The target is a response regulator from Bacteroidota, possibly a single domain of it: MRTILLLEDDDAIREVIHLILEEENYNVISFRTVSDFSERDKSINADLFLLDVMLPDGSGLDVCEQIKSVQSTPILVMSAHASLKDIQSKCRPSNFIQKPFDIENLLKQIKAHLVQ

The starting binder is a nanobody, numbered sequentially along its chain: QVQLVESGGGLVQPGGSLRLSCAASGFPLRRYNANWVRQPPGKGLEWVSGIRVVGPPTTYADSVEGRFTIIRDNDKKMVYLQMTSLKTEDTAVYYCAKDTIIITDNGVEYIPTGSEGQGTQVTVSS

The two are predicted to dock like this:
Amino acid sequence: MRTILLLEDDDAIREVIHLILEEENYNVISFRTVSDFSERDKSINADLFLLDVMLPDGSGLDVCEQIKSVQSTPILVMSAHASLKDIQSKCRPSNFIQKPFDIENLLKQIKAHLVQ
Amino acid sequence: QVQLVESGGGLVQPGGSLRLSCAASGFPLRRYNANWVRQPPGKGLEWVSGIRVVGPPTTYADSVEGRFTIIRDNDKKMVYLQMTSLKTEDTAVYYCAKDTIIITDNGVEYIPTGSEGQGTQVTVSS
């Protein structure tokens, strides 16, 4: 079972994504804030990170940069206003998904980045 | 693969009954609102009935209310449309559809969509 770490502050968005990914047989661990994410149990072996850019206590792009400094795990970034070019100037995620988006597109992106 | 496959159509007389089936696969049906839409001959799609994730109330177009019942079976991944008191005006290709779930900047939107499958033909004629 593959493990996805979700960082998203909006309660409705976080809940819908969490539940739909669990129905797709992923193990999902979700966080509301950069602080909660930073204090996570690092023994958890994440297969993919799913990060929102806008968070109440920071940026998902800074989190993306920190993750990439220590591991090669796929990172997908969700953003309302940033272009791929702007995101890539700060962090080189595996891909980004611009809001608004169909959740089925998110599912396709996740499957595409999970090997095996 | 996301699939919705309709079946159960046929030729019936006015006043008759039919039960349409929709088999869902490749997605978690219980997390989606489901709908029946239909396309009468030479016309565009019209919405017939809907059932939400949270359950009741089921909803119906005025033209079918009291005659049609939408039913969801999440364990079998099926949606049904029980049709009674059929009229010639009910002649159409019937499609099963799920709502589109859109993640926005401000939350989640559920948008009814048109058909994805081939549909099932219902013909009401004497």

The structures here are computed, so every effect on binding is a prediction rather than a measurement.

Predicted binding strength for the R30E/I103L mutant is far lower than for the starting design, our first reference. The binder's R30 forms a salt bridge with target E23, while its I103 rests against target I13 and F101. The mutant cannot be placed reliably on the target, so its contacts are unknown. A glutamate facing E23 would plausibly be repelled, but either replacement could be responsible.

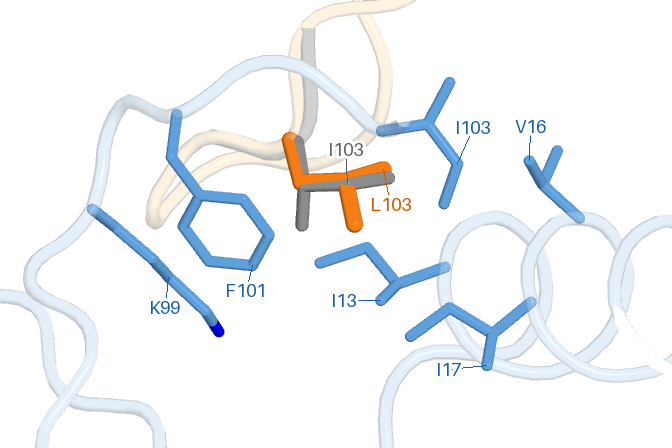
The binder's I103L, old side chain in gray and new in orange, with target residues including I13, V16 and F101 in blue. The close-ups each come from a single predicted structure, whose polar contacts are dashed; a bond that most other predictions lack is treated as absent in the text.

Carrying P28D/R31H, the binder improves in modeled binding. P28 and R31 both lay against target E23, the arginine forming a salt bridge. H31 instead hydrogen-bonds to target E24 and E104 and touches L107, which may outweigh the awkward placement of D28 near the like-charged E24. Both replacements enter the reference.

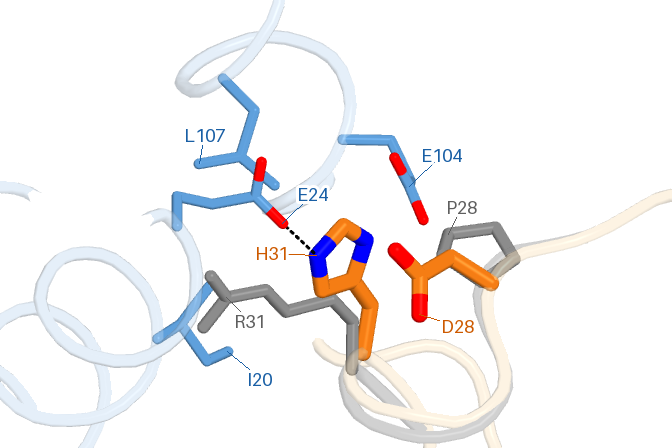
P28D/R31H near target I20, E24, E104 and L107, with the old binder laid onto the new pose.

The I111E mutant's computed affinity is higher than the reference's, so it is carried forward too. Neither side chain keeps steady contact with the target. Elsewhere, the binder's T100 now meets target D102 and its I101 meets target V16, suggesting an indirect effect on the loop.

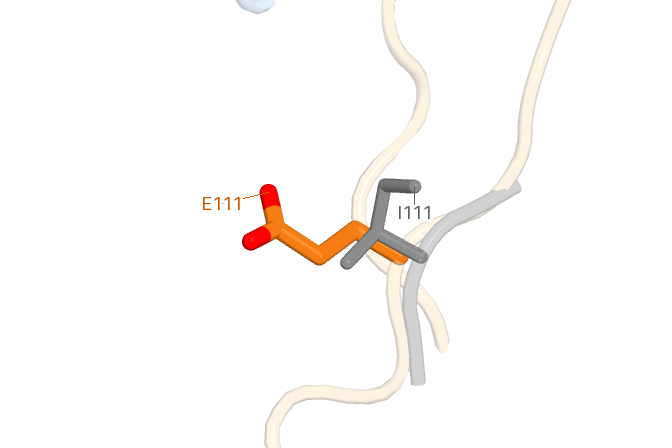
I111E, with no target residue close enough to draw.

For H31R/D105E, we'd expect weaker binding than the reference's. Arginine turns the histidine's hydrogen bonds into salt bridges with target E24 and E104, but approaches the positive target K111. The binder's E105 keeps the aspartate's contact with target A80 and adds a hydrogen bond to target H81. Repulsion from K111 may offset these gains, though the two replacements cannot be separated.

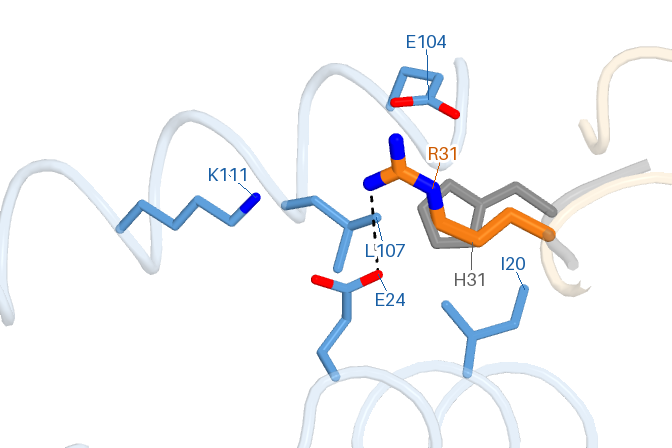
H31R among target I20, E24, E104, L107 and K111.

Predicted binding for R30E/T100I falls far below the reference's. R30 formed salt bridges with target E23 and E24 and a hydrogen bond to the E23 backbone; E30 just sets one negative charge beside another. The binder's Y32 also loses its hydrogen bond to target E104. Position 100 touches target D102 either way, so the charge reversal is the likelier cause.

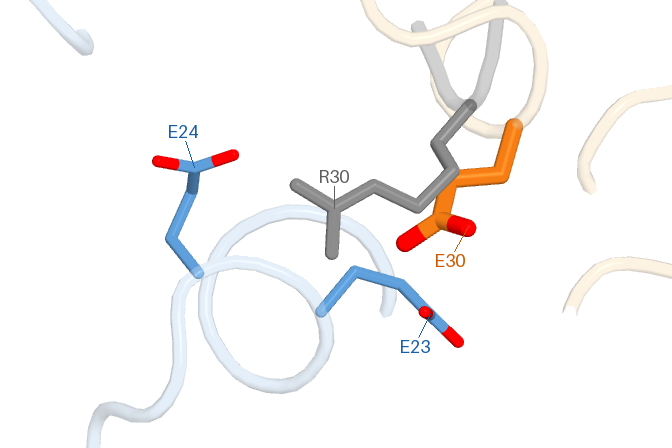
R30E beside target E23 and E24.

With G107Y, the binder is impaired in modeled binding. The glycine only grazes target D10 and I13, and tyrosine, for all its bulk, only grazes I13. Meanwhile, the binder's T100 loses contact with target D102. Perhaps this loop depends on glycine's flexibility.

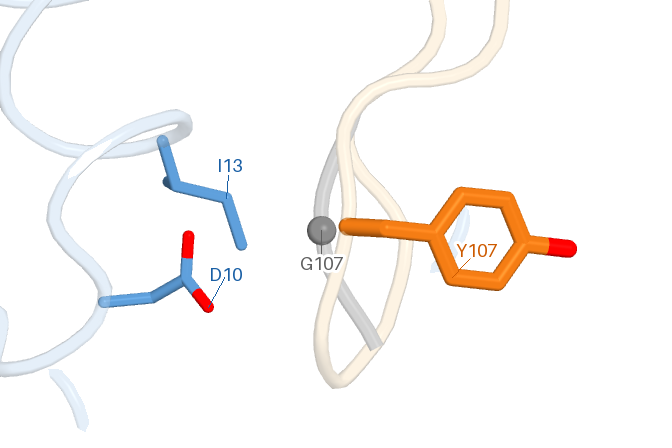
G107Y near target D10 and I13.

The computed affinity of Y32H/T104V is lower than the reference's. Y32 leans on target E104 and hydrogen-bonds to it, whereas the shorter histidine hardly reaches it. Threonine and valine at 104 both just skim target I13, K99 and P100, and the binder's I101 slips away from target V16. Losing the tyrosine is a plausible cause, though it is not tested alone.

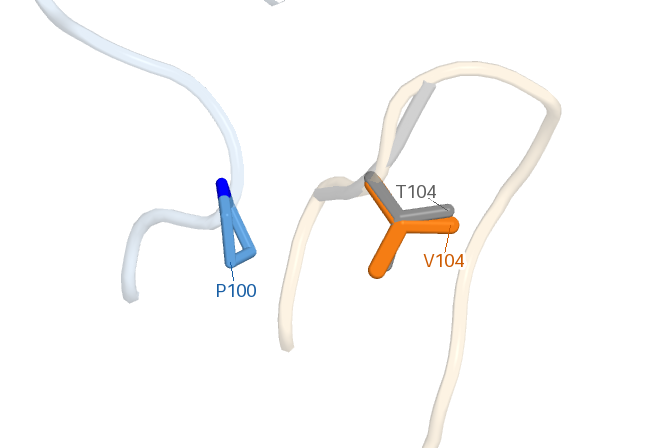
T104V beside target P100.

For N106T, we'd expect binding on par with the reference, which stays as it is. Both small polar side chains merely brush target D10, leaving little to gain or lose.

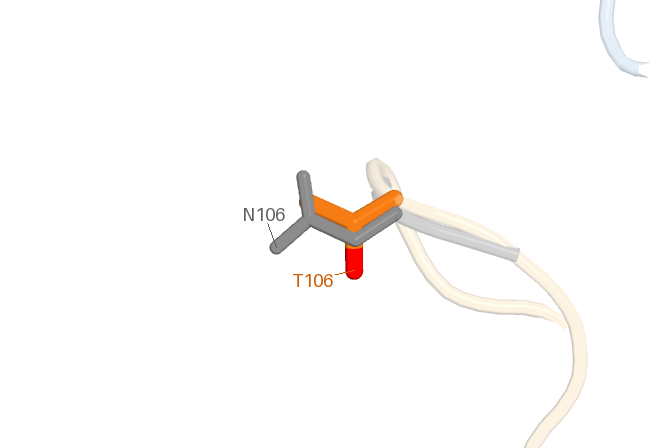
N106T, with no target residue near enough to show.

Binding strength for V108K is predicted to be far lower than for the reference. Valine nestles against A12, I13 and V16 on a target helix. Lysine still reaches A12 and V16 but loses I13, and the binder's T100 parts from target D102. A long, charged side chain probably suits this nonpolar patch poorly.

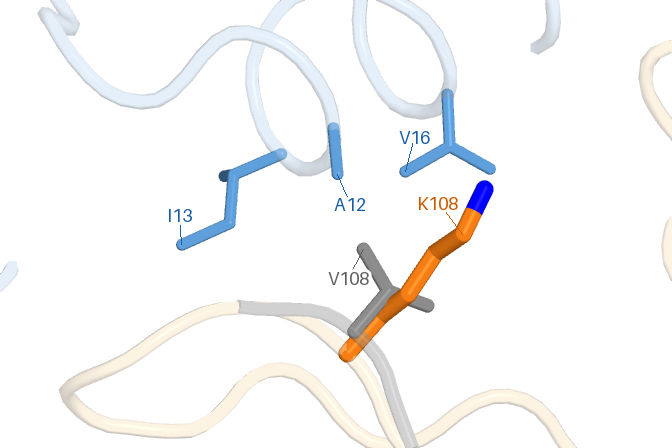
V108K against target A12, I13 and V16.

Carrying H31N, the binder is greatly impaired in modeled binding. The histidine's hydrogen bonds to target E24 and E104 and its contact with L107 give way to glancing contacts with target I20, E23 and E24. The binder's neighboring R30 also loses its bond to the E23 backbone and its salt bridge with E24. Asparagine can form hydrogen bonds, but apparently lacks the reach or shape to do so here.

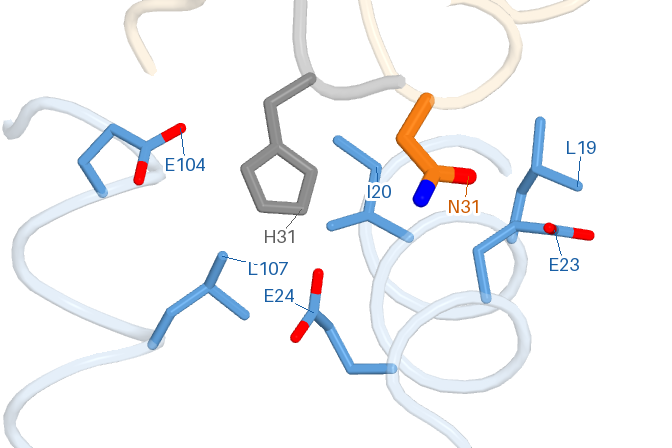
H31N with target residues including I20, E23, E24, E104 and L107.

The N106K mutant's computed affinity is about the same as the reference's, and N106 stays. Lysine might have paired with target D10, but like asparagine and threonine it makes only marginal contact.

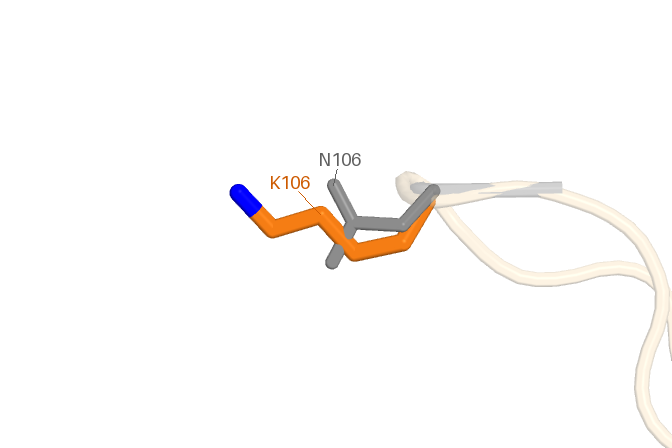
N106K, with no target residue within drawing distance.

For V53A, expected binding is on par with the reference, so the replacement is not kept. Alanine gives up the valine's contact with target I20, but the binder's V54 shifts from target E15 to I20, and its R52 gains a salt bridge with E15. The gains and losses seem to cancel.

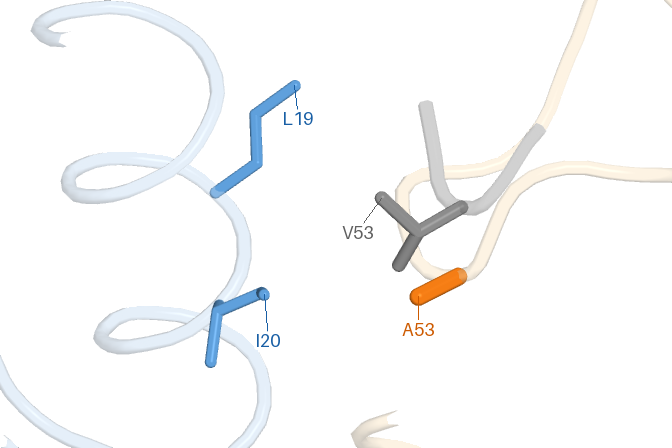
V53A near target L19 and I20.

Predicted binding strength for V53A/G114V is higher than for the reference, and both replacements are adopted. Again V54 takes over target I20 from position 53, and R52 pairs with target E15. Since V53A alone changes little, G114V appears to make the difference, by itself or in combination. Neither glycine nor valine at 114 steadily touches the target, so the contacts do not explain why.

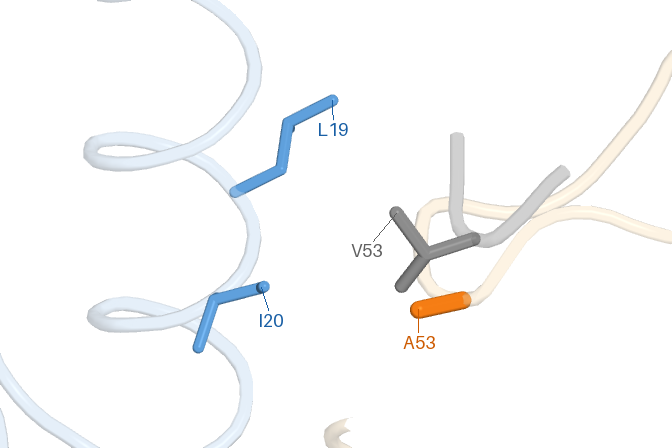
V53A from the V53A/G114V mutant, with target L19 and I20.

Carrying A34G, the binder is essentially unchanged in modeled binding, and the new reference stands. Position 34 has no lasting contact with the target, with or without its methyl group.

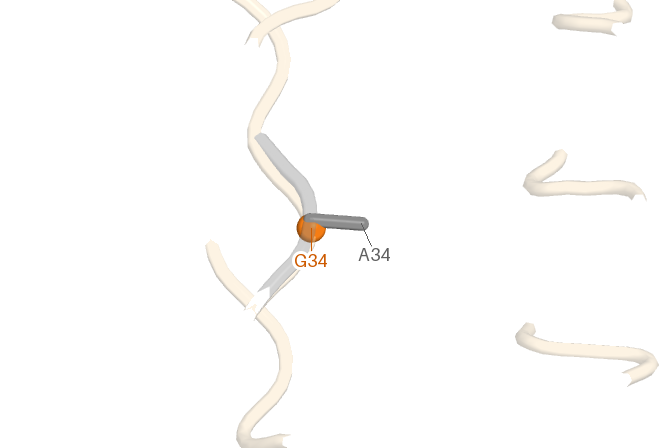
A34G, with no target residue close enough to appear.

The computed affinity of A34G/P56G is also about the same, and neither replacement is kept. Neither position steadily engages the target before or after. The binder's R30 stops resting against target E23, and its R52 loses the salt bridge with target E15, which suggests that this bridge is dispensable.

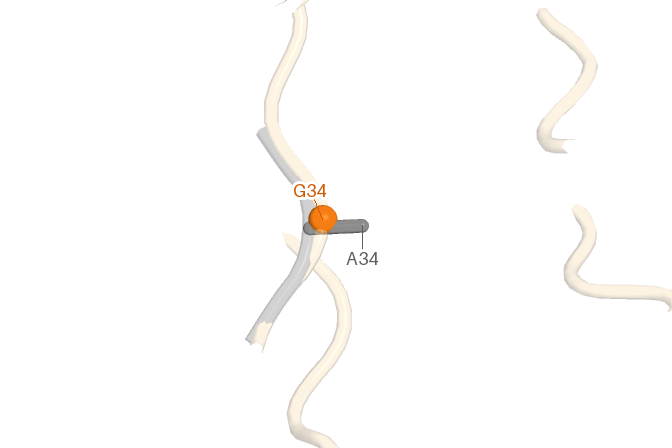
A34G from the A34G/P56G mutant, with no target residue in range.

For Y32K/T104D, we'd expect far weaker binding than the reference's. Despite its complementary charge, K32 fails to replace the tyrosine's hold on target E104, and the binder's R30 and H31 both lose their bonds to target E24. Aspartate at 104 touches target P100 as threonine did. The lost contacts point toward Y32K, although T104D may contribute.

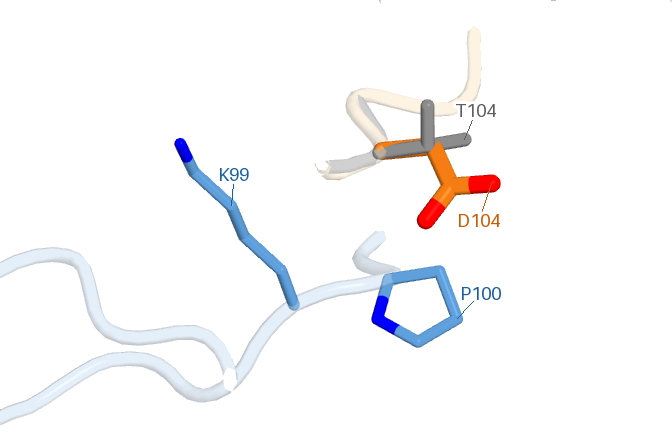
T104D beside target K99 and P100.

The best design overall carries P28D/R31H/V53A/I111E/G114V. It has a confidently modeled interface and is predicted to bind far better than the start: QVQLVESGGGLVQPGGSLRLSCAASGFDLRHYNANWVRQPPGKGLEWVSGIRAVGPPTTYADSVEGRFTIIRDNDKKMVYLQMTSLKTEDTAVYYCAKDTIIITDNGVEYEPTVSEGQGTQVTVSS

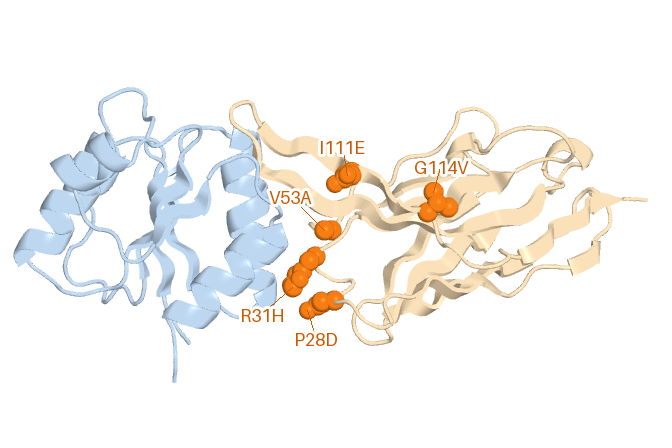
The final complex, target in pale blue and binder in pale orange, with side chains that differ from the start as orange spheres.

Against the target's acidic E23, E24 and E104, the predictions favor arginine at binder position 30, histidine at 31 and tyrosine at 32. Shape seems to matter alongside charge, since the double mutants that put arginine at 31 or lysine at 32 both lose ground.

On the target's nonpolar surface, the favored design uses branched hydrophobic side chains: V108 against target A12, I13 and V16, and V54 against target L19 and I20. The binder's I101, I102 and I103 lie along target residues 101 to 103, secured by backbone hydrogen bonds, though none is tested alone. Binder positions 34 and 106 tolerate the replacements tried, and gains can come from positions with no steady contact, such as 111 and 114.

The predictions argue against lysine at binder position 108, asparagine at 31 and a bulky ring in place of G107. On the less direct evidence of double mutants, they also favor keeping Y32 and avoiding a negative charge at 30.